Target, an acyl carrier protein from Pelagicoccus (possibly a single domain of it): MTSEDILVRIHKILTIDLDLAEGEEIAPDTNLIAEGFLDSINAMRLVSKIESEFDTKIPPRDLVPANFLSEQAMADYLARTLTPS

Starting nanobody (VHH): QVQLVESGGGLVQAGGSLRLSCAASGFTFSSSAMHWYRQAPGKEREWVAAISGRRGRTHYADSVKGRFTISRDNAKNTVYLQMNSLKPEDTAVYYCNVKPEDAESLFASYWGQGTQVTVSA

A model of the two together, with the target as the first chain:
């Protein structure tokens, strides 16, 4: 699975499944924390949805803002961890 | 050291208005998204509104859209919640919150002590 494929699926999670954007545009590099889209409560929902979507379990040490700061950050993290060659 | 101090709560009749303030210190306020939450007795804490740091973009829970307005004054390091058309179900302790980008955990954030809002029928 490529980073581009992962990015498309993350975008759908944010904008459709969780409806975090509320009709606003989210670009791949949009800072979700600084722009106020991501809070402590919906971050738990986001992680749960990602784990379900990609059939994975994110270790607690990786549950840090840097890995979830943007769609691109999440896609890069998942590409790195889902393809452990 | 991050500090958040809420004020402006009180007793108000249904249909009335209150403006809450949250004075912030100990972090780069102007670039940080700020949030309001509330917790009614016996209920879980509920997210209410957010305002982004850089663009002032606002977000609201459905239950308060059109009635509440979040705003900020970066010169005073203060975020506000203007609450209009108050209903008895808005009765809660209101909390200010910030989630720093450099926290050790995605779920970590900082909370104020809260300010009580009571809306009587």
């Amino acid at each position: 699975m490529t980073s581009e494929d992962i990015l498309v699926r993350i975008h759908k999670i944010l904008t459709i499944d969780l409806d975090l954007a509320e009709g606003e545009e989210i670009a791949p590099d949009t800072n979700l924390i600084a722009e106020g889209f991501l809070d402590s409560i919906n971050a738990m929902r986001l992680v749960s949805k990602i784990e379900s979507e990609f059939d994975t379990k994110i270790p607690p040490r990786d549950l840090v803002p840097a890995n979830f700061l943007s769609e691109q950050a999440m896609a890069d993290y998942l590409a790195r961890t889902l393809t452990p060659s | 050291q991050v500090q958040l101090v809420e004020s402006g709560g009180g007793l108000v009749q249904a249909g009335g208005s209150l403006r809450l303030s949250c004075a912030a210190s100990g972090f780069t306020f102007s670039s940080s998204a700020m949030h309001w939450y509330r917790q009614a007795p016996g209920k879980e804490r509920e997210w209410v509104a957010a305002i982004s740091g850089r663009r002032g973009r606002t977000h609201y829970a459905d239950s308060v859209k059109g009635r509440f307005t979040i705003s900020r004054d970066n010169a005073k390091n203060t975020v506000y919640l203007q609450m209009n058309s108050l209903k008895p179900e808005d009765t809660a302790v209101y909390y200010c919150n910030v989630k720093p980008e450099d926290a050790e955990s995605l779920f970590a954030s900082y909370w104020g002590q809260g300010t009580q809002v009571t809306v009587s029928a």

The site combined an acidic stretch of the target, including E24, E35 and D39, with a largely hydrophobic patch formed by A43, M44, V47, L63, V64 and F68. The nanobody's CDR1 and CDR2 faced the acidic side, its framework residue Y37 hydrogen-bonded to target D39, and CDR3 reached past target I33 and S40 to the hydrophobic patch. Residues are numbered sequentially along each chain, without an antibody numbering scheme.

Nothing here was measured: the structures and all effects on binding were a prediction model's best guesses. Each variant was built from, and compared with, the best design up to that point, called the working design.

## K99R and L106I

K99R and L106I, made together in CDR3, were predicted to impair binding. Binder K99 had lain against target I33 and D39 and hydrogen-bonded to S40, while binder L106 had occupied the hydrophobic patch. The variant could not be placed reliably on the target, so its contacts were unknown, and neither change could be blamed alone. Both were dropped.

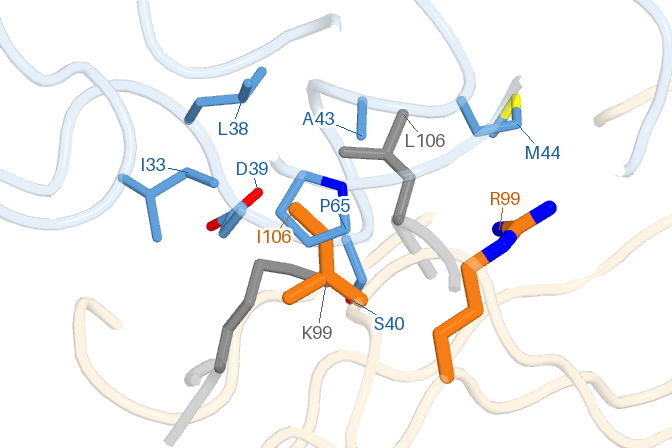
K99R and L106I near target I33, D39, S40 and A43, with old side chains in gray, new ones in orange and target residues in blue. In every panel, a dashed line is a polar contact in that particular model; some don't hold up in repeat predictions, and the text doesn't count them.

## S52N

The CDR2 variant S52N ranked lower and was set aside. Binder S52 had rested against target E35, next to the backbone hydrogen bond between binder G53 and target A34. A larger side chain may have crowded this close approach, but the modelled complex was too uncertain to show it.

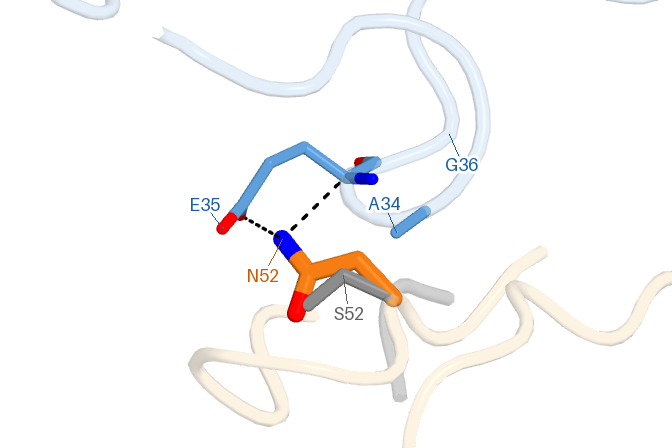
S52N beside target A34, E35 and G36.

## K99L

K99L in CDR3 was predicted to improve binding and entered the working design. Leucine gave up the lysine's hydrogen bond to target S40 but stayed against I33 and D39. Framework residues also drew in, binder Y37 against target D39 and binder W111 against target I41. Although lysine might seem the natural neighbour for an aspartate, it had formed no salt bridge, and a nonpolar side chain was probably cheaper to bury beside I33.

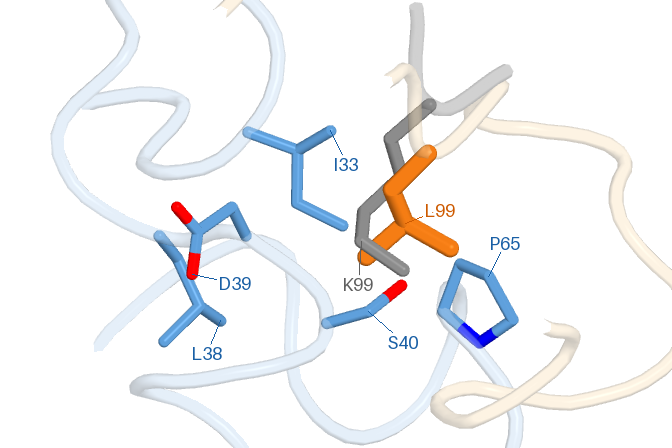
K99L with target I33, L38, D39 and S40.

## H35R

H35R, in CDR1, was predicted to be tolerated, with no clear gain. Histidine had contacted target G36 and D39; arginine made a salt bridge to D39 and a hydrogen bond to the G36 backbone. However, binder Y37 lost its close packing with D39, and binder L106 a backbone hydrogen bond to target S40. Gains and losses may have cancelled, and H35 stayed.

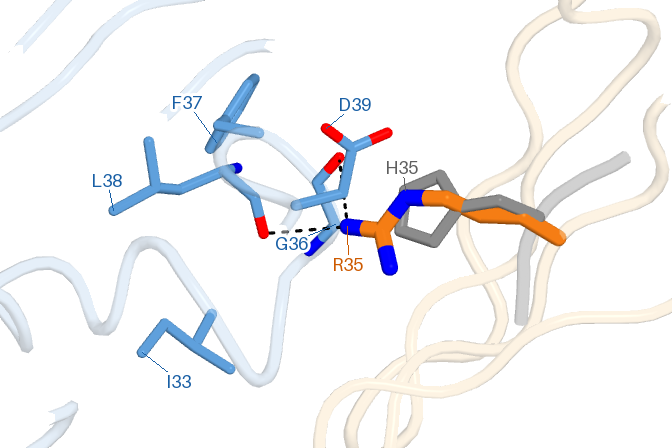
H35R next to target G36, F37 and D39.

## S109G

With S109G in CDR3, the variant ranked higher and became the working design. The serine's original hydrogen bond to target S40 was no longer steady by then, and glycine only grazed that residue. Binder L106 also lost its backbone hydrogen bond to S40, so the contacts did not explain the gain. Glycine may have given the loop more room or freedom to bend.

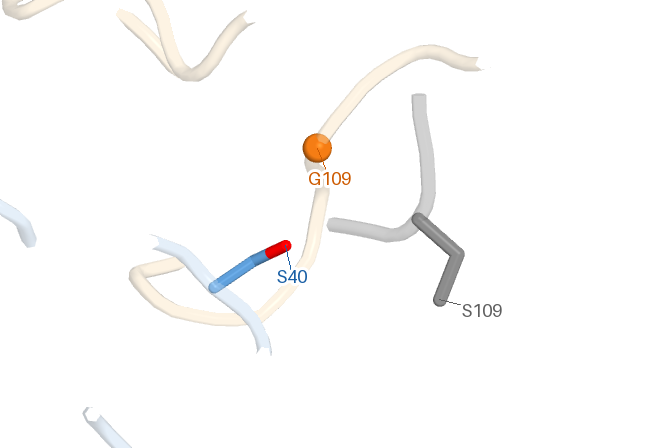
S109G and target S40.

## E101Y

The CDR3 change E101Y was predicted to be damaging. Glutamate had hydrogen-bonded to target N31 and leaned against L69, whereas tyrosine did neither and merely brushed P65. The ring apparently could not replace a flexible polar side chain that reached its partner, and E101 was retained.

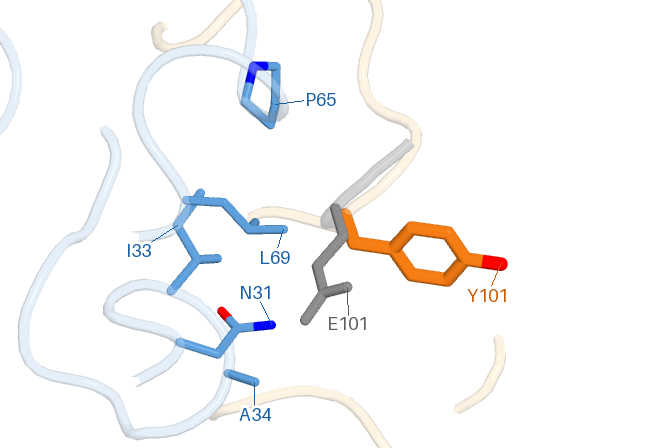
E101Y among target N31, I33, P65 and L69.

## N97L

N97L, at the base of CDR3, was predicted to be advantageous and was kept. Asparagine had been only loosely in contact with target D39 and S40, while leucine settled against D39. Filling that space seemed to matter more than offering a polar group, perhaps because binder Y37 already supplied the aspartate with a hydrogen bond. The gain came despite a lost hydrogen bond between binder H59 and target E24.

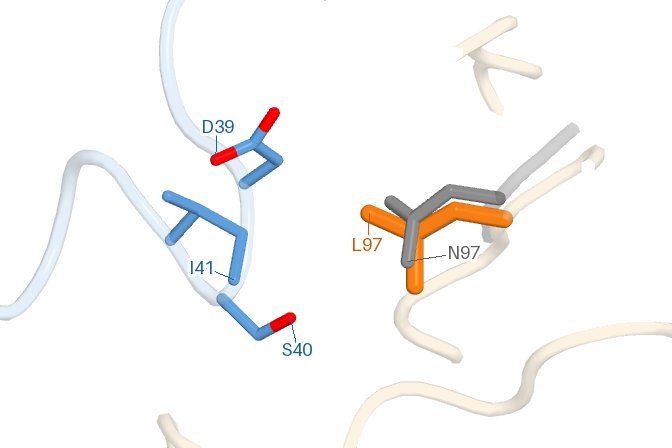
N97L near target D39, S40 and I41.

## F107P

F107P in CDR3 ranked below the working design and was discarded. Phenylalanine had covered target A43, M44, V47 and L63, but proline reached only M44. Neighbouring binder L106 picked up contacts with target L63 and P65, which evidently did not make up for leaving so much hydrophobic surface uncovered.

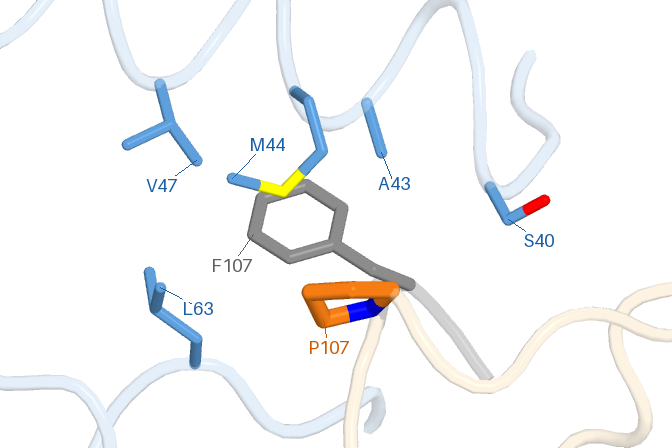
F107P at target A43, M44, V47 and L63.

## F107W

At the same position, F107W was predicted to impair binding. Tryptophan met the same target residues as phenylalanine, and the backbone of binder L106 and G109 even gained hydrogen bonds to target S40. The contacts therefore gave no reason for the loss, though the larger ring may have fitted with some strain. F107 remained.

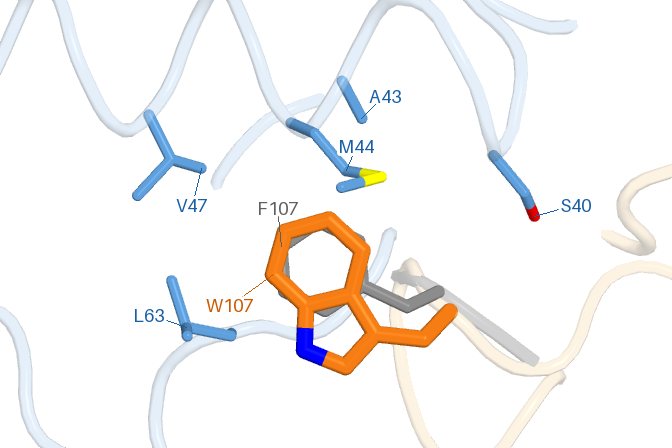
F107W with target S40, A43, M44, V47 and L63.

## L106V

Shortening a CDR3 side chain with L106V was predicted to improve binding. Valine preserved the leucine's contacts with target A43, V64 and F68 and its backbone hydrogen bond to L63, while adding packing against L63 and P65. Farther away, binder W47 came against target E22. The compact side chain probably let the loop sit more snugly in the patch, and the change was carried forward.

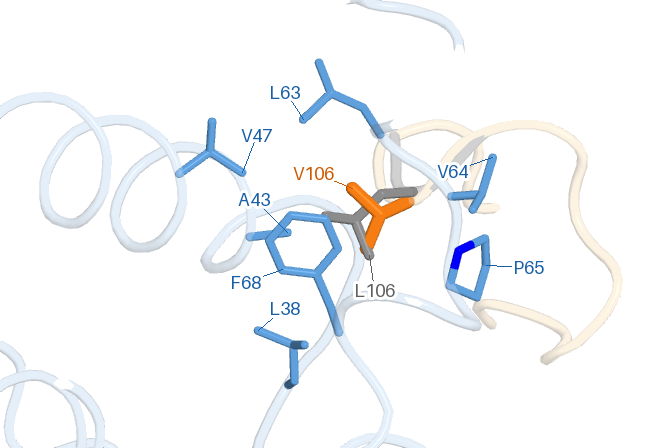
L106V surrounded by target A43, L63, V64, P65 and F68.

## P100D

P100D in CDR3 ranked lower, so it was not adopted. Proline and aspartate each made only glancing contact with target P65. Binder E101 gained contact with target I33, while binder V106 slipped away from V64. These shifts offered no clear explanation, but another negative charge may have been unwelcome near an acidic target.

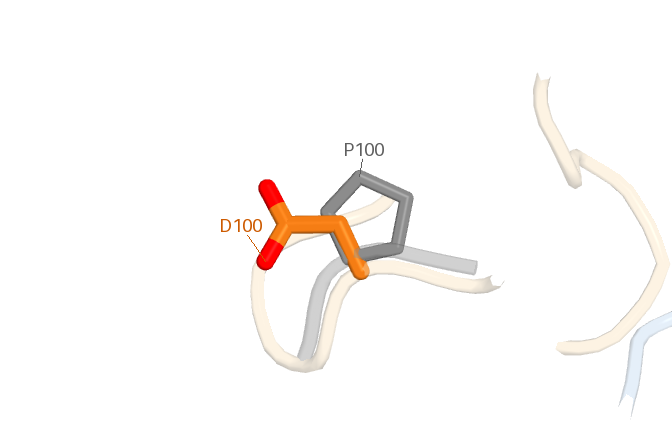
P100D, with no target residue close enough to be drawn.

## S52R and F107R

Combining S52R in CDR2 with F107R in CDR3 was predicted to be severely damaging. Binder R52 formed a salt bridge with target E35, but binder A33 and G53 lost their hold on target A34, including the backbone hydrogen bond. Binder R107 kept target M44 and L63 while losing A43 and V47, and brought a charge to a hydrophobic surface. Either disruption could have driven the result, and neither change was kept.

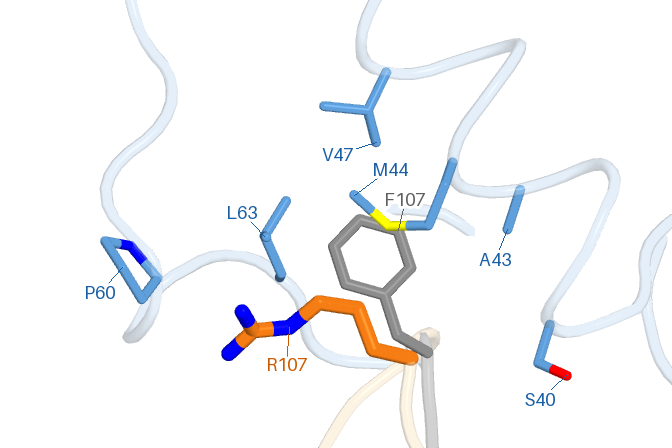
F107R near target A43, M44, V47 and L63.

## H59L and E104P

H59L in CDR2 and E104P in CDR3 together ranked higher, and both joined the working design. Binder L59 stayed against target E24 and F37 but lacked the histidine's hydrogen bonds to E24 and the E35 backbone. Position 104 only skimmed target L63 and V64, before and after. Leucine may have suited the F37 ring, or proline may have stiffened the loop while removing a negative charge; their contributions could not be separated. The pair prevailed even though binder D62 came near the like-charged target E22 and binder V106 lost contact with target V64.

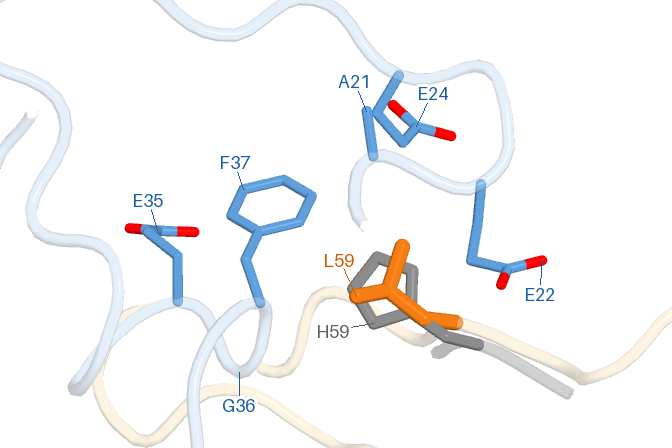
H59L beside target E22, E24, E35 and F37.

## S31T

S31T in CDR1 made no clear difference to the ranking and was not retained. Serine and threonine both sat at the fringe of the interface, hardly reaching target A34, so the extra methyl group presumably had little to engage. A salt bridge between binder R54 and target E35 disappeared without an evident net cost.

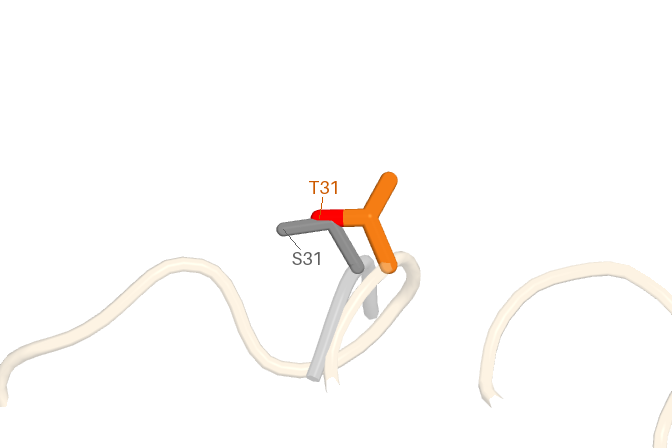
S31T, with no target residue near enough to appear.

## V106Q

The CDR3 variant V106Q ranked far lower and was dropped. Valine had nestled among target A43, L63, P65 and F68, with a backbone hydrogen bond to L63. Glutamine lost all of these and touched only V64. The damage spread, with binder F107 leaving target M44 and binder E101 leaving target L69. A longer, polar side chain apparently could not anchor the loop in this nonpolar site.

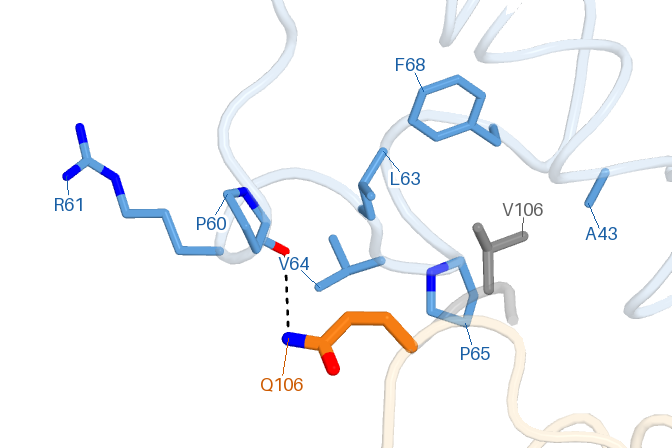
V106Q with target A43, L63, V64, P65 and F68.

## G109A

G109A in CDR3 was predicted to impair binding, and glycine stayed. Both residues made only marginal contact with target S40. Binder A108 gained a backbone hydrogen bond to S40 and binder V106 regained target V64, so the contacts did not account for the loss. Since glycine had also outranked serine, the loop probably preferred having no side chain here.

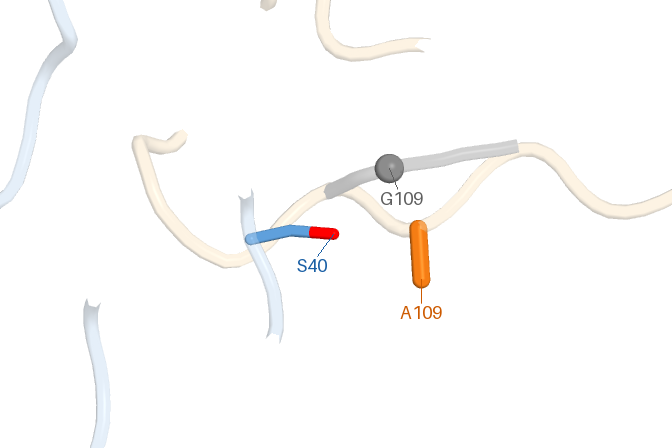
G109A and target S40.

## A103I

A103I, also in CDR3, was predicted to be highly damaging and was rejected. Alanine had only just reached target P65, and with isoleucine no dependable binding arrangement emerged. The bulky, branched side chain may have disturbed the loop's shape or its approach to the target, though there were no reliable contacts to confirm this.

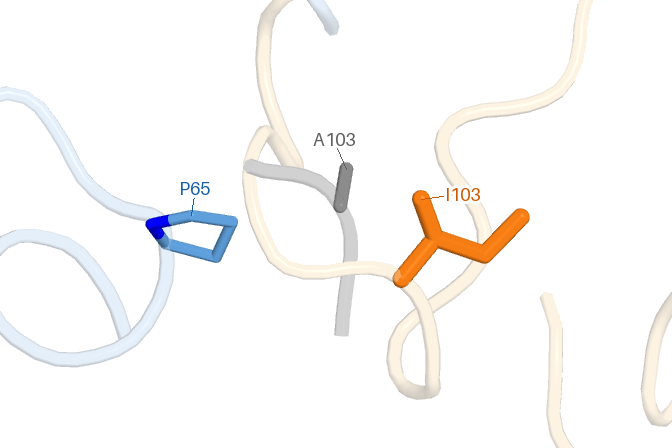
A103I near target P65, with the variant laid onto the earlier design's pose.

## R54Y

R54Y in CDR2 was predicted to be tolerated, ranking about level with the working design. The arginine's salt bridge to target E35 gave way to tyrosine lying against A34 and E35, while binder L59 lost contact with target E24. Packing and charge pairing seemed roughly interchangeable here, and R54 was left in place.

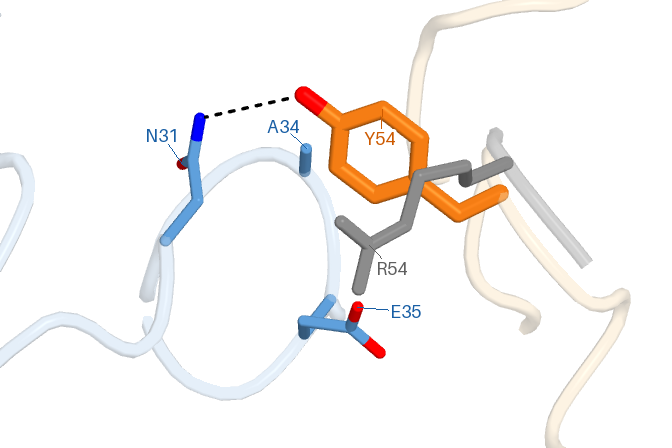
R54Y next to target N31, A34 and E35.

## P100L

The CDR3 change P100L was predicted to be advantageous and was adopted. Like proline, leucine scarcely met target P65. Binder E101 gained contact with target I33, but it had also done so in the lower-ranked P100D variant, so that alone could not explain the gain. Leucine may have relaxed the backbone without the cost of aspartate's charge.

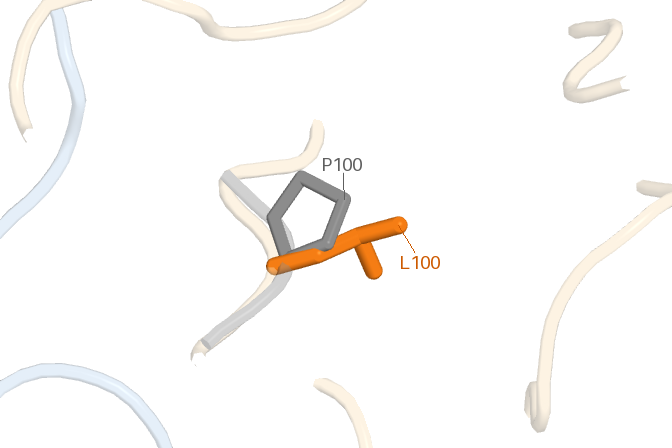
P100L, with no target residue within drawing range.

## The final design

The best design overall carried H59L, N97L, K99L, P100L, E104P, L106V and S109G. It ranked far above the starting nanobody, and its interface was predicted with confidence.

Final sequence: QVQLVESGGGLVQAGGSLRLSCAASGFTFSSSAMHWYRQAPGKEREWVAAISGRRGRTLYADSVKGRFTISRDNAKNTVYLQMNSLKPEDTAVYYCLVLLEDAPSVFAGYWGQGTQVTVSA

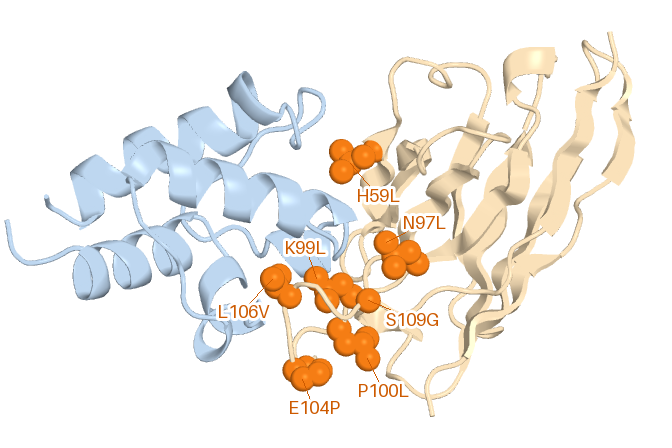
The whole final complex, with the target in pale blue, the binder in pale orange and the side chains that differ from the start as orange spheres.

## What the target wanted

The predictions favored a hydrophobic CDR3 anchor of closely matched size. Binder V106 sat among target A43, L63, P65 and F68 with a backbone hydrogen bond to L63, and binder F107 covered target A43, M44, V47 and L63. Valine outranked leucine and glutamine at 106, and phenylalanine outranked proline and tryptophan at 107.

Around target I33 and D39, the predictions favored leucines at binder positions 97 and 99, with H35 and Y37 providing hydrogen bonds to D39. Binder position 101 was better served by glutamate, which reached target N31, than by tyrosine. In CDR2, the preferred arrangement kept the small S52 and the backbone bond from G53 to target A34. Positions with little direct contact mattered too: glycine was favored at 109, alanine at 103 and leucine at 100, while L59 and P104 were supported only as a pair.

The changes to avoid, according to the predictions, were polar side chains in the hydrophobic anchor, added bulk at binder positions 52, 103 and 109, and a negative charge at 100. Despite the target's acidity, no variant that introduced an arginine ranked higher, even when it formed a salt bridge.